# Design review: a minibinder against a DUF393 domain-containing protein

The target is a DUF393 domain-containing protein from Pseudomonadota.

Target sequence: MAKLEIFYNSACPVCAAGINSQRQRMAQDMTAWKDIATDENLVCEIGAALDTVRHSLHVRDETGTIFVGADAIARLMLETPGQRWLGRLMMWPPFRPVSRFLYDRFADQLFAWNKRHGRW

Starting binder sequence: SRKIAILIYAFALVFALNFFGFSEDTLFRFVKKAKKAFGLTDEEAEEMERLIEVASSGEDSEEAEELWKKLARKYLRELRREARRRR

Backbone model:
């Protein structure tokens, strides 16, 4: 049973690059990588709209908790050697709003850019 | 404020190094650009470079985490104070 389920969109080349980099570092069989570009019905597993997952990364842990956006990235980093400290910082309550703000601004721009280029 | 912008920019660079695998040299080039854009003192630019160096050496470094938390507490507390004064 996978410890983390990662719902991502490979139609976005920037997202794909970051996900591929993270995937190589996590060299664990305890992750399940669920590409909504390949199977759009995967969003039903987490009750999310297709555009919501296109906009923000979603990660579900073994307890069923769903992490979105900056929290999802931080959750992945907590399980990645060399990145655990950064994951802890991103989830640290005084800094967590900063992480969320920055991710959301980046995701907004990236989502608009991908739509302009017809990637969905 | 300028201090929170410094924190935000440094974080973005460290994130890029960790998630996207950008080189340390590329990040230092962005520090030089930030110095010009924000009018940073040499001390402020050195502080930003130190944060990047500590992060790039990181093998789950407790030192990097503590340094970043210390700086974040300082700047976020200052930002909250300024927000209260302006309101």
């Amino acid at each position: 049973m996978a410890k983390l389920e990662i719902f991502y969109n490979s139609a976005c080349p920037v997202c794909a690059a970051g996900i591929n980099s993270q995937r190589q570092r996590m060299a664990q069989d305890m992750t399940a990588w669920k590409d909504i570009a390949t199977d759009e019905n995967l969003v039903c597993e987490i009750g999310a709209a297709l555009d919501t997952v296109r906009h923000s990364l979603h990660v579900r842990d073994e307890t069923g908790t769903i992490f979105v956006g900056a929290d999802a990235i931080a959750r992945l980093m907590l399980e990645t050697p060399g990145q655990r400290w950064l994951g802890r910082l991103m989830m640290w309550p005084p800094f967590r709003p900063v992480s969320r703000f920055l991710y959301d601004r980046f995701a907004d721009q990236l989502f608009a850019w991908n739509k302009r280029h017809g990637r969905w | 404020s300028r201090k929170i912008a410094i924190l935000i920019y440094a974080f973005a660079l460290v994130f890029a190094l960790n998630f996207f695998g950008f080189s340390e040299d590329t990040l230092f080039r962005f520090v030089k650009k930030a110095k010009k854009a924000f009018g940073l003192t040499d001390e402020e630019a050195e502080e930003m470079e130190r944060l990047i160096e500590v992060a790039s050496s990181g093998e789950d470094s407790e030192e990097a985490e503590e340094l970043w938390k210390k700086l974040a507490r300082k700047y976020l507390r200052e930002l909250r104070r300024e927000a209260r004064r302006r309101r």

Every structure here is a computed model of binder and target, and every outcome is a prediction drawn from those models rather than a measurement.

## The hydrophobic center and the end of helix 1

The first mutant carries W68Y in binder helix 4, where tryptophan rests against target W85 and L89. Affinity is expected to stay about the same, so the starting sequence remains the working design. Tyrosine keeps target L89 and trades W85 for F95, suggesting that either aromatic ring can cover this patch.

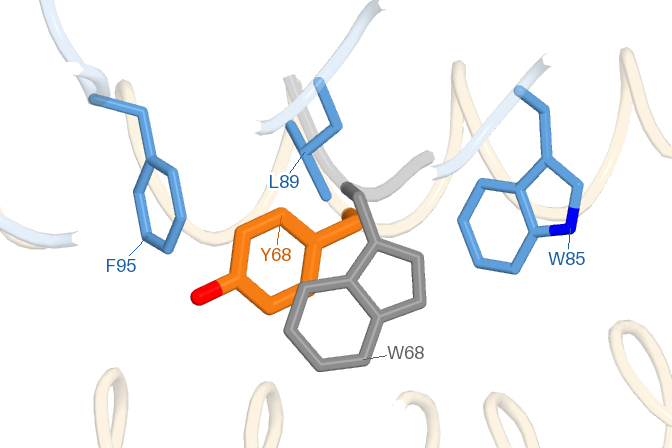
W68Y beside target W85, L89 and F95, with the old side chain in gray, the new one in orange and target residues in blue. In every panel, a dashed line is a polar contact in that particular model; a bond that most other predictions lack is treated as absent in the text.

In binder helix 1, F11L replaces a ring that contacts target M90, F95 and L102. The edit is expected to reduce affinity sharply and is set aside. No reliable binding pose emerges, so contacts cannot explain the loss.

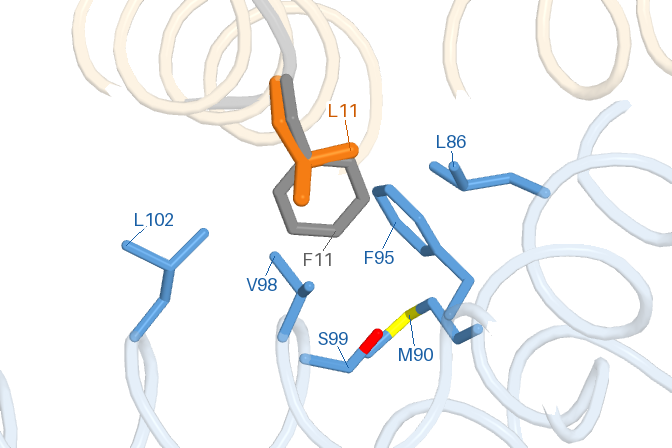
F11L among target L86, M90, F95, V98, S99 and L102.

Farther along that helix, N18K changes an asparagine that touches target L86 and hydrogen-bonds through its backbone to target R25 and Q83. This mutant is expected to enhance affinity greatly and becomes the working design. Lysine preserves those contacts and adds a hydrogen bond to the backbone of target G82, plausibly because its longer side chain can reach that loop's carbonyl.

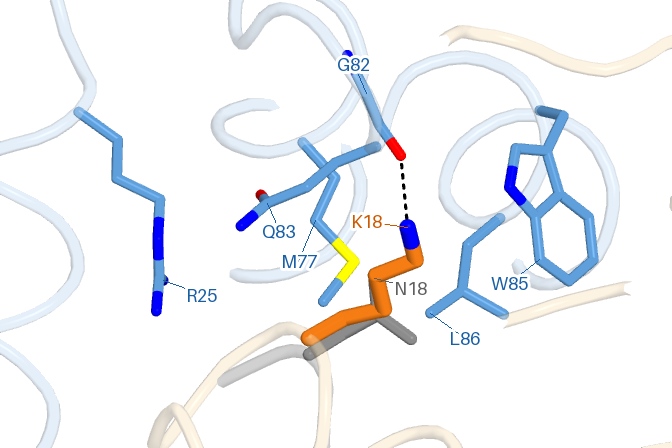
N18K near target R25, G82, Q83 and L86.

With K18 in place, F11L is tried again, removing a ring that now touches target L86 as well as M90, F95 and L102. Here it is expected to enhance affinity, and it joins N18K in the working design. Leucine meets target F95, S99 and L102, while binder I8, A12 and F15 gain target F101, L102 and M90, respectively. Binder V14 loses target W85 and L86, and K18 loses its bond to G82. The smaller side chain may let the helix settle differently, though why this depends on K18 is unclear.

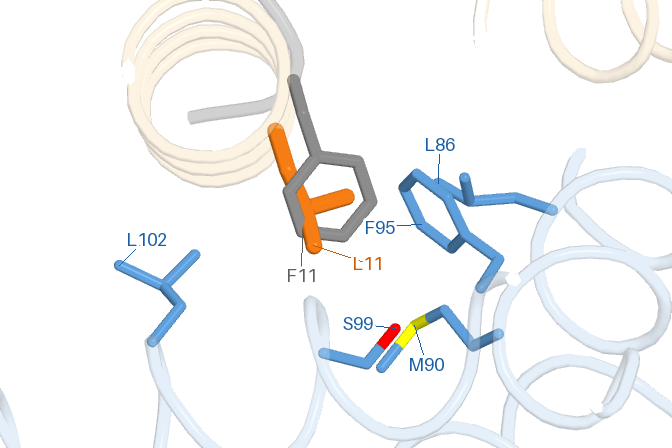
F11L in the K18 background, with target L86, M90, F95, S99 and L102.

## Charged edges and the nonpolar face

E65V removes a helix 4 glutamate that lies against target W85 and forms a salt bridge with target R88. A large reduction in affinity is expected, and E65 stays. The model cannot place the mutant with confidence. Loss of the charge pair is a likely cause, perhaps compounded by valine's low helix propensity.

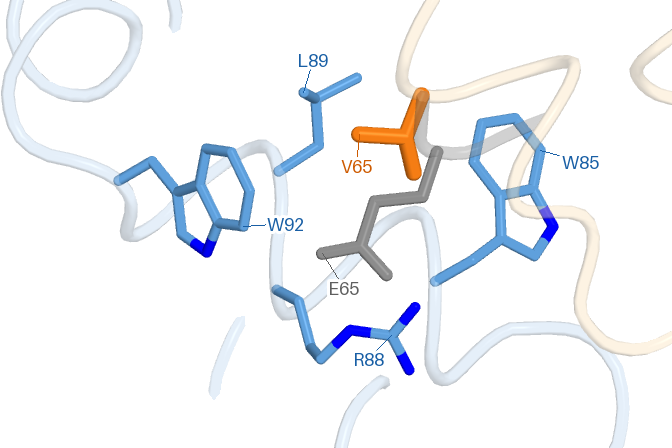
E65V beside target W85, R88, L89 and W92.

Back in helix 1, L11D replaces the leucine touching target F95, S99 and L102. Aspartate is expected to reduce affinity severely, so leucine is retained. There is no dependable pose, but burying a carboxylate in this mostly nonpolar patch would probably carry a heavy desolvation cost.

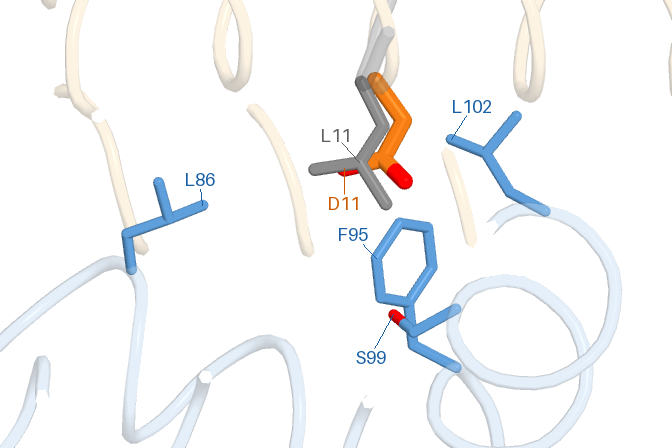
L11D facing target L86, F95, S99 and L102.

R73L alters a helix 4 arginine that leans on target W92. Predicted affinity is essentially unchanged, and the working design keeps R73. Leucine holds target W92 and adds P94, which suggests that nonpolar contact matters more here than charge.

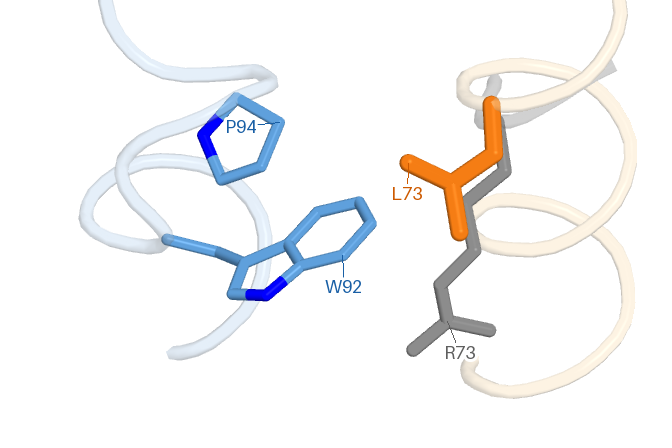
R73L next to target W92 and P94.

## The start of helix 1 and the surroundings of target W85

I4Y sits early in helix 1, where isoleucine has no consistent contact with the target. The edit is expected to reduce affinity and is not kept. Tyrosine reaches target V98 and F101 and hydrogen-bonds to the backbone of P97. However, binder F20 loses target A17 and G18, and binder D60 loses a bond to the backbone of target W85. The local gains may come at the expense of fit elsewhere.

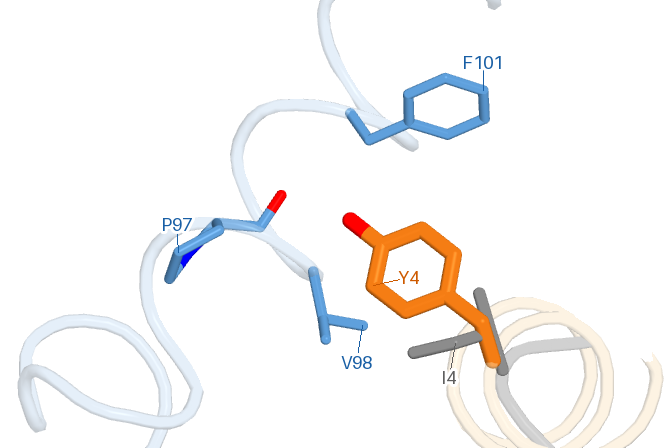
I4Y alongside target P97, V98 and F101.

A64W enlarges a helix 4 alanine that sits against target W85. Expected affinity falls steeply, leaving alanine in place. The mutant has no convincing bound arrangement, possibly because an indole cannot fit where a methyl group meets the target's ring.

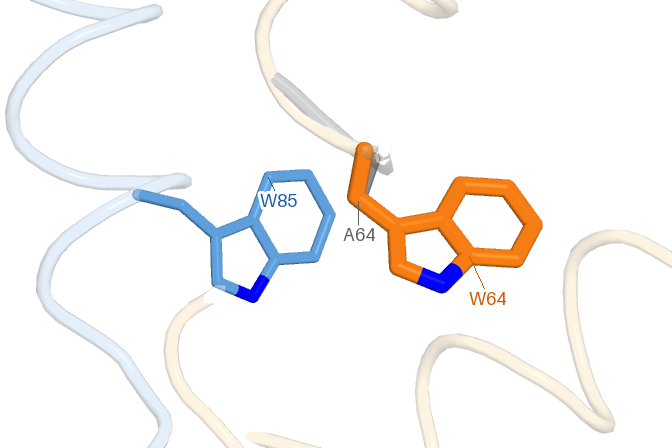
A64W beside target W85.

I4V trims one carbon from the helix 1 isoleucine that lacks a steady target partner. It is expected to reduce affinity strongly, and I4 remains. Valine makes no lasting contact either, and the only loss is the bond from binder D60 to the backbone of target W85. These contacts do not explain so large an effect.

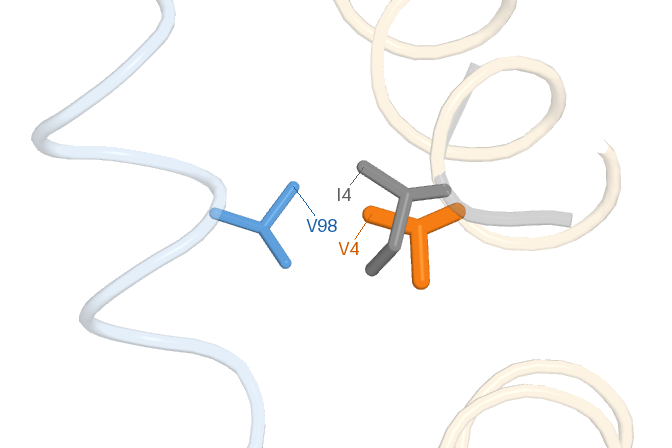
I4V near target V98.

In the middle of helix 1, A12N changes an alanine touching target L102. Much lower affinity is predicted, so the edit is dropped. The pose is uncertain, but a larger, polar amide probably suits this close hydrophobic contact poorly.

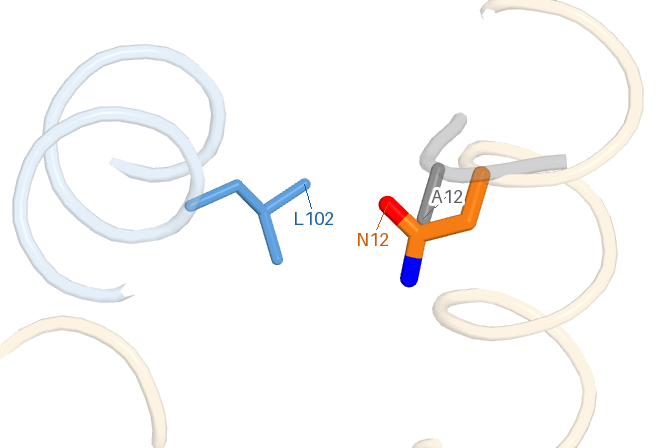
A12N opposite target L102.

A55R puts arginine in helix 3, in place of another alanine contacting target W85. This mutant is expected to reduce affinity greatly and is not carried forward. No trustworthy pose results. As at binder position 64, space may be limited, and arginine also brings a charge to accommodate.

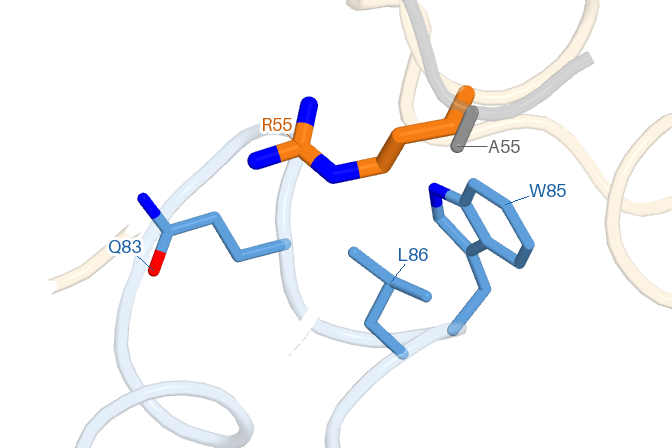
A55R with target Q83, W85 and L86.

## Helix 4 along target W92 and P94

K69I replaces a helix 4 lysine lying against target W92. A major reduction in affinity is expected, so K69 stays. The complex cannot be modelled reliably. Lysine may suit this spot because its flexible chain can lie along the indole while its charge stays in water.

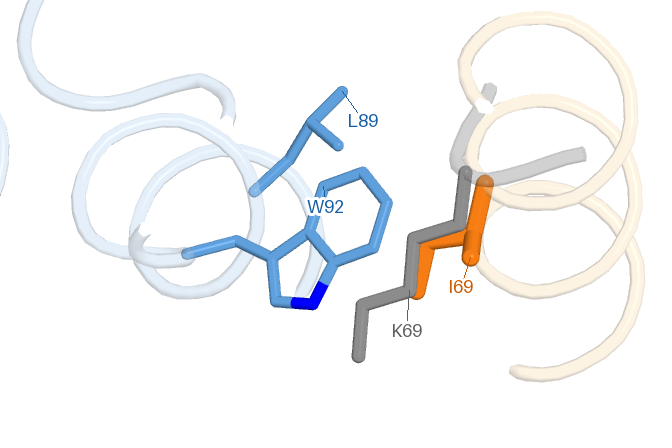
K69I beside target L89 and W92.

One turn on, A72V changes an alanine that only grazes target W92 and F95. Valine is expected to enhance affinity and enters the working design alongside N18K and F11L. It packs against both target rings with no contact changes elsewhere, so its two extra methyl groups probably fill a small hydrophobic gap.

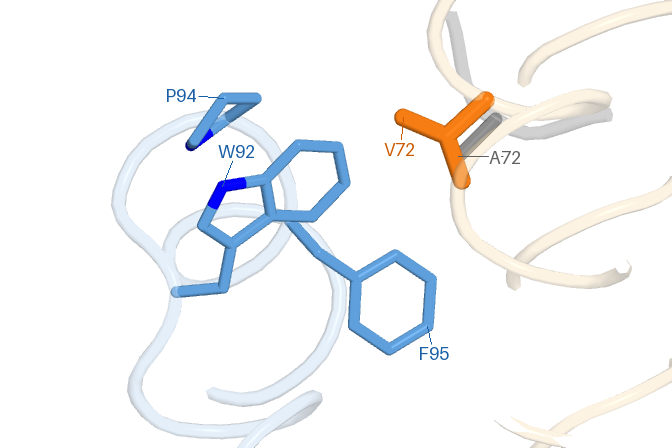
A72V among target W92, P94 and F95.

L76I reshapes the helix 4 leucine resting on target P94. No appreciable change in affinity is expected, and L76 is retained. Isoleucine only brushes the proline, suggesting that close packing at this edge contributes little.

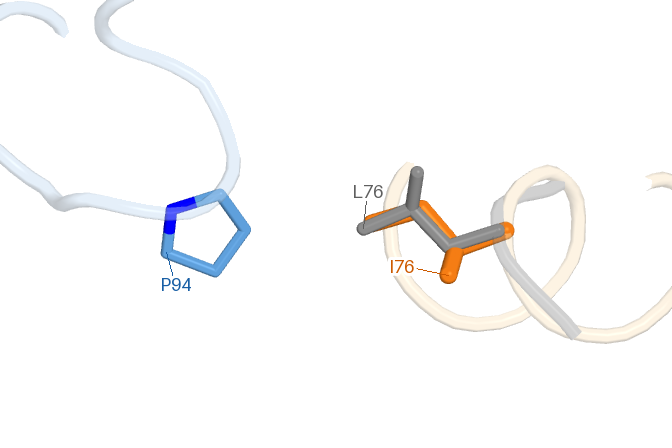
L76I next to target P94.

## The loop after helix 1 and the two helical faces

F20K lies in the binder loop after helix 1, where phenylalanine covers target V14 and G18. The edit is expected to reduce affinity substantially, and F20 stays. Modelling yields no credible pose. A flat ring likely suits the shallow surface over a helical glycine better than a flexible, charged chain does.

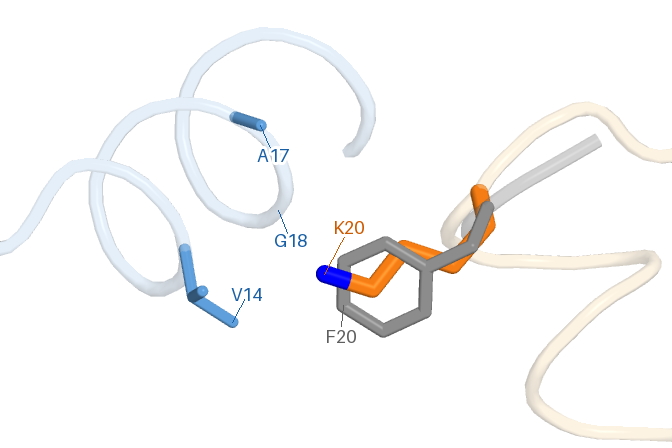
F20K facing target V14, A17 and G18.

K69L returns to the helix 4 lysine on target W92. Predicted affinity drops sharply, and the working design is unchanged. This mutant also lacks a reliable pose. Because leucine favors helices, isoleucine's β-branching cannot account for both results, and loss of lysine's charge or flexibility is the likelier common cause.

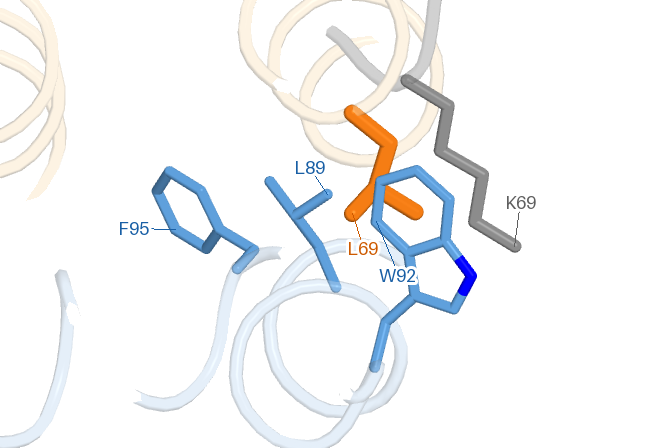
K69L laid onto the earlier design's pose, with target L89, W92 and F95.

L11Y puts a phenol ring in helix 1, where leucine contacts target F95, S99 and L102. It is expected to reduce affinity by a wide margin, so L11 remains. Tyrosine touches target M90, F95 and L102, as phenylalanine did. Some contacts return farther along the helix, but binder L7 loses target F95 and V98, and binder I8 loses target F101. With K18 present, a ring here may prop the early helix away from the target.

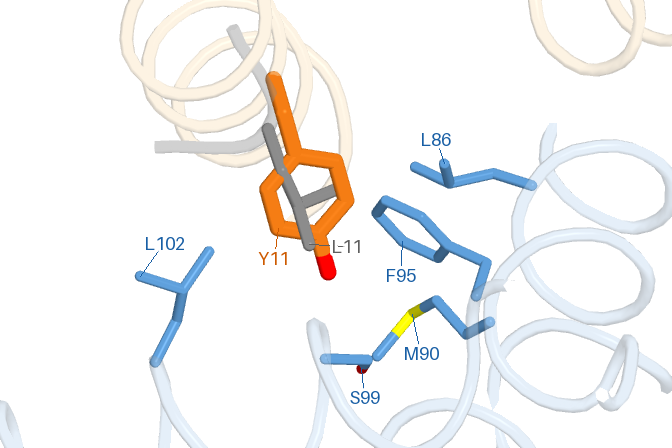
L11Y among target L86, M90, F95, S99 and L102.

I8W enlarges the helix 1 isoleucine that meets target F101 and L102. A large loss of affinity is expected, and the edit is not adopted. Tryptophan keeps target L102 and swaps F101 for V98. Despite gains near target G82 and L86, binder L7 loses target F95 and V98, and binder L11 loses target S99. The indole seems to crowd out its neighbors.

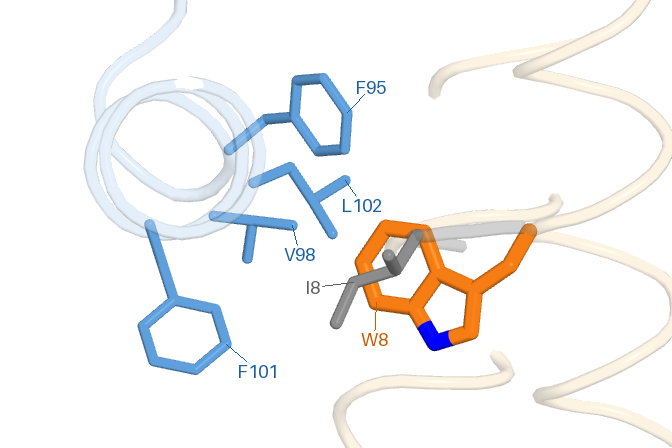
I8W beside target F95, V98, F101 and L102.

## The whole interface

The best design in the series combines N18K, F11L and A72V. Together they are expected to enhance affinity greatly over the start, and the interface is modelled with confidence.

Final binder sequence: SRKIAILIYALALVFALKFFGFSEDTLFRFVKKAKKAFGLTDEEAEEMERLIEVASSGEDSEEAEELWKKLVRKYLRELRREARRRR

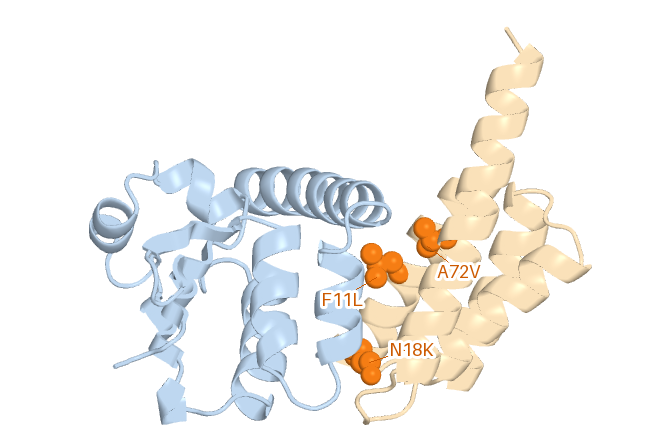
The whole final complex, with the target in pale blue, the binder in pale orange and side chains that differ from the start as orange spheres.

Along binder helix 1, the predictions favor compact nonpolar side chains, with L7, I8, L11 and A12 covering the target surface from F95 to L102. Aromatics extend that face: binder F15 meets target M77, M90 and L102, F19 meets Q22 and M77, and F20 meets V14 and G18, although F15 and F19 are untested. Lysine is favored at binder position 18, even though only its backbone bond to target R25 persists, and leucine outranks phenylalanine at 11 only with that lysine present.

On the other side, binder D60 and E65 form salt bridges with target R84 and R88, and D60 also bonds to the target backbone from G82 to R84. The predictions favor alanine at binder positions 55 and 64 beside target W85, lysine at 69 against target W92, and valine at 72 against target W92 and F95. Binder positions 68, 73 and 76 each tolerate the one alternative tried.

The models argue against added bulk at binder positions 8, 11, 55 and 64, polar or charged groups at 11, 12 and 20, and aliphatic replacements for E65 or K69. They also favor keeping binder I4, despite its lack of steady contact with the target.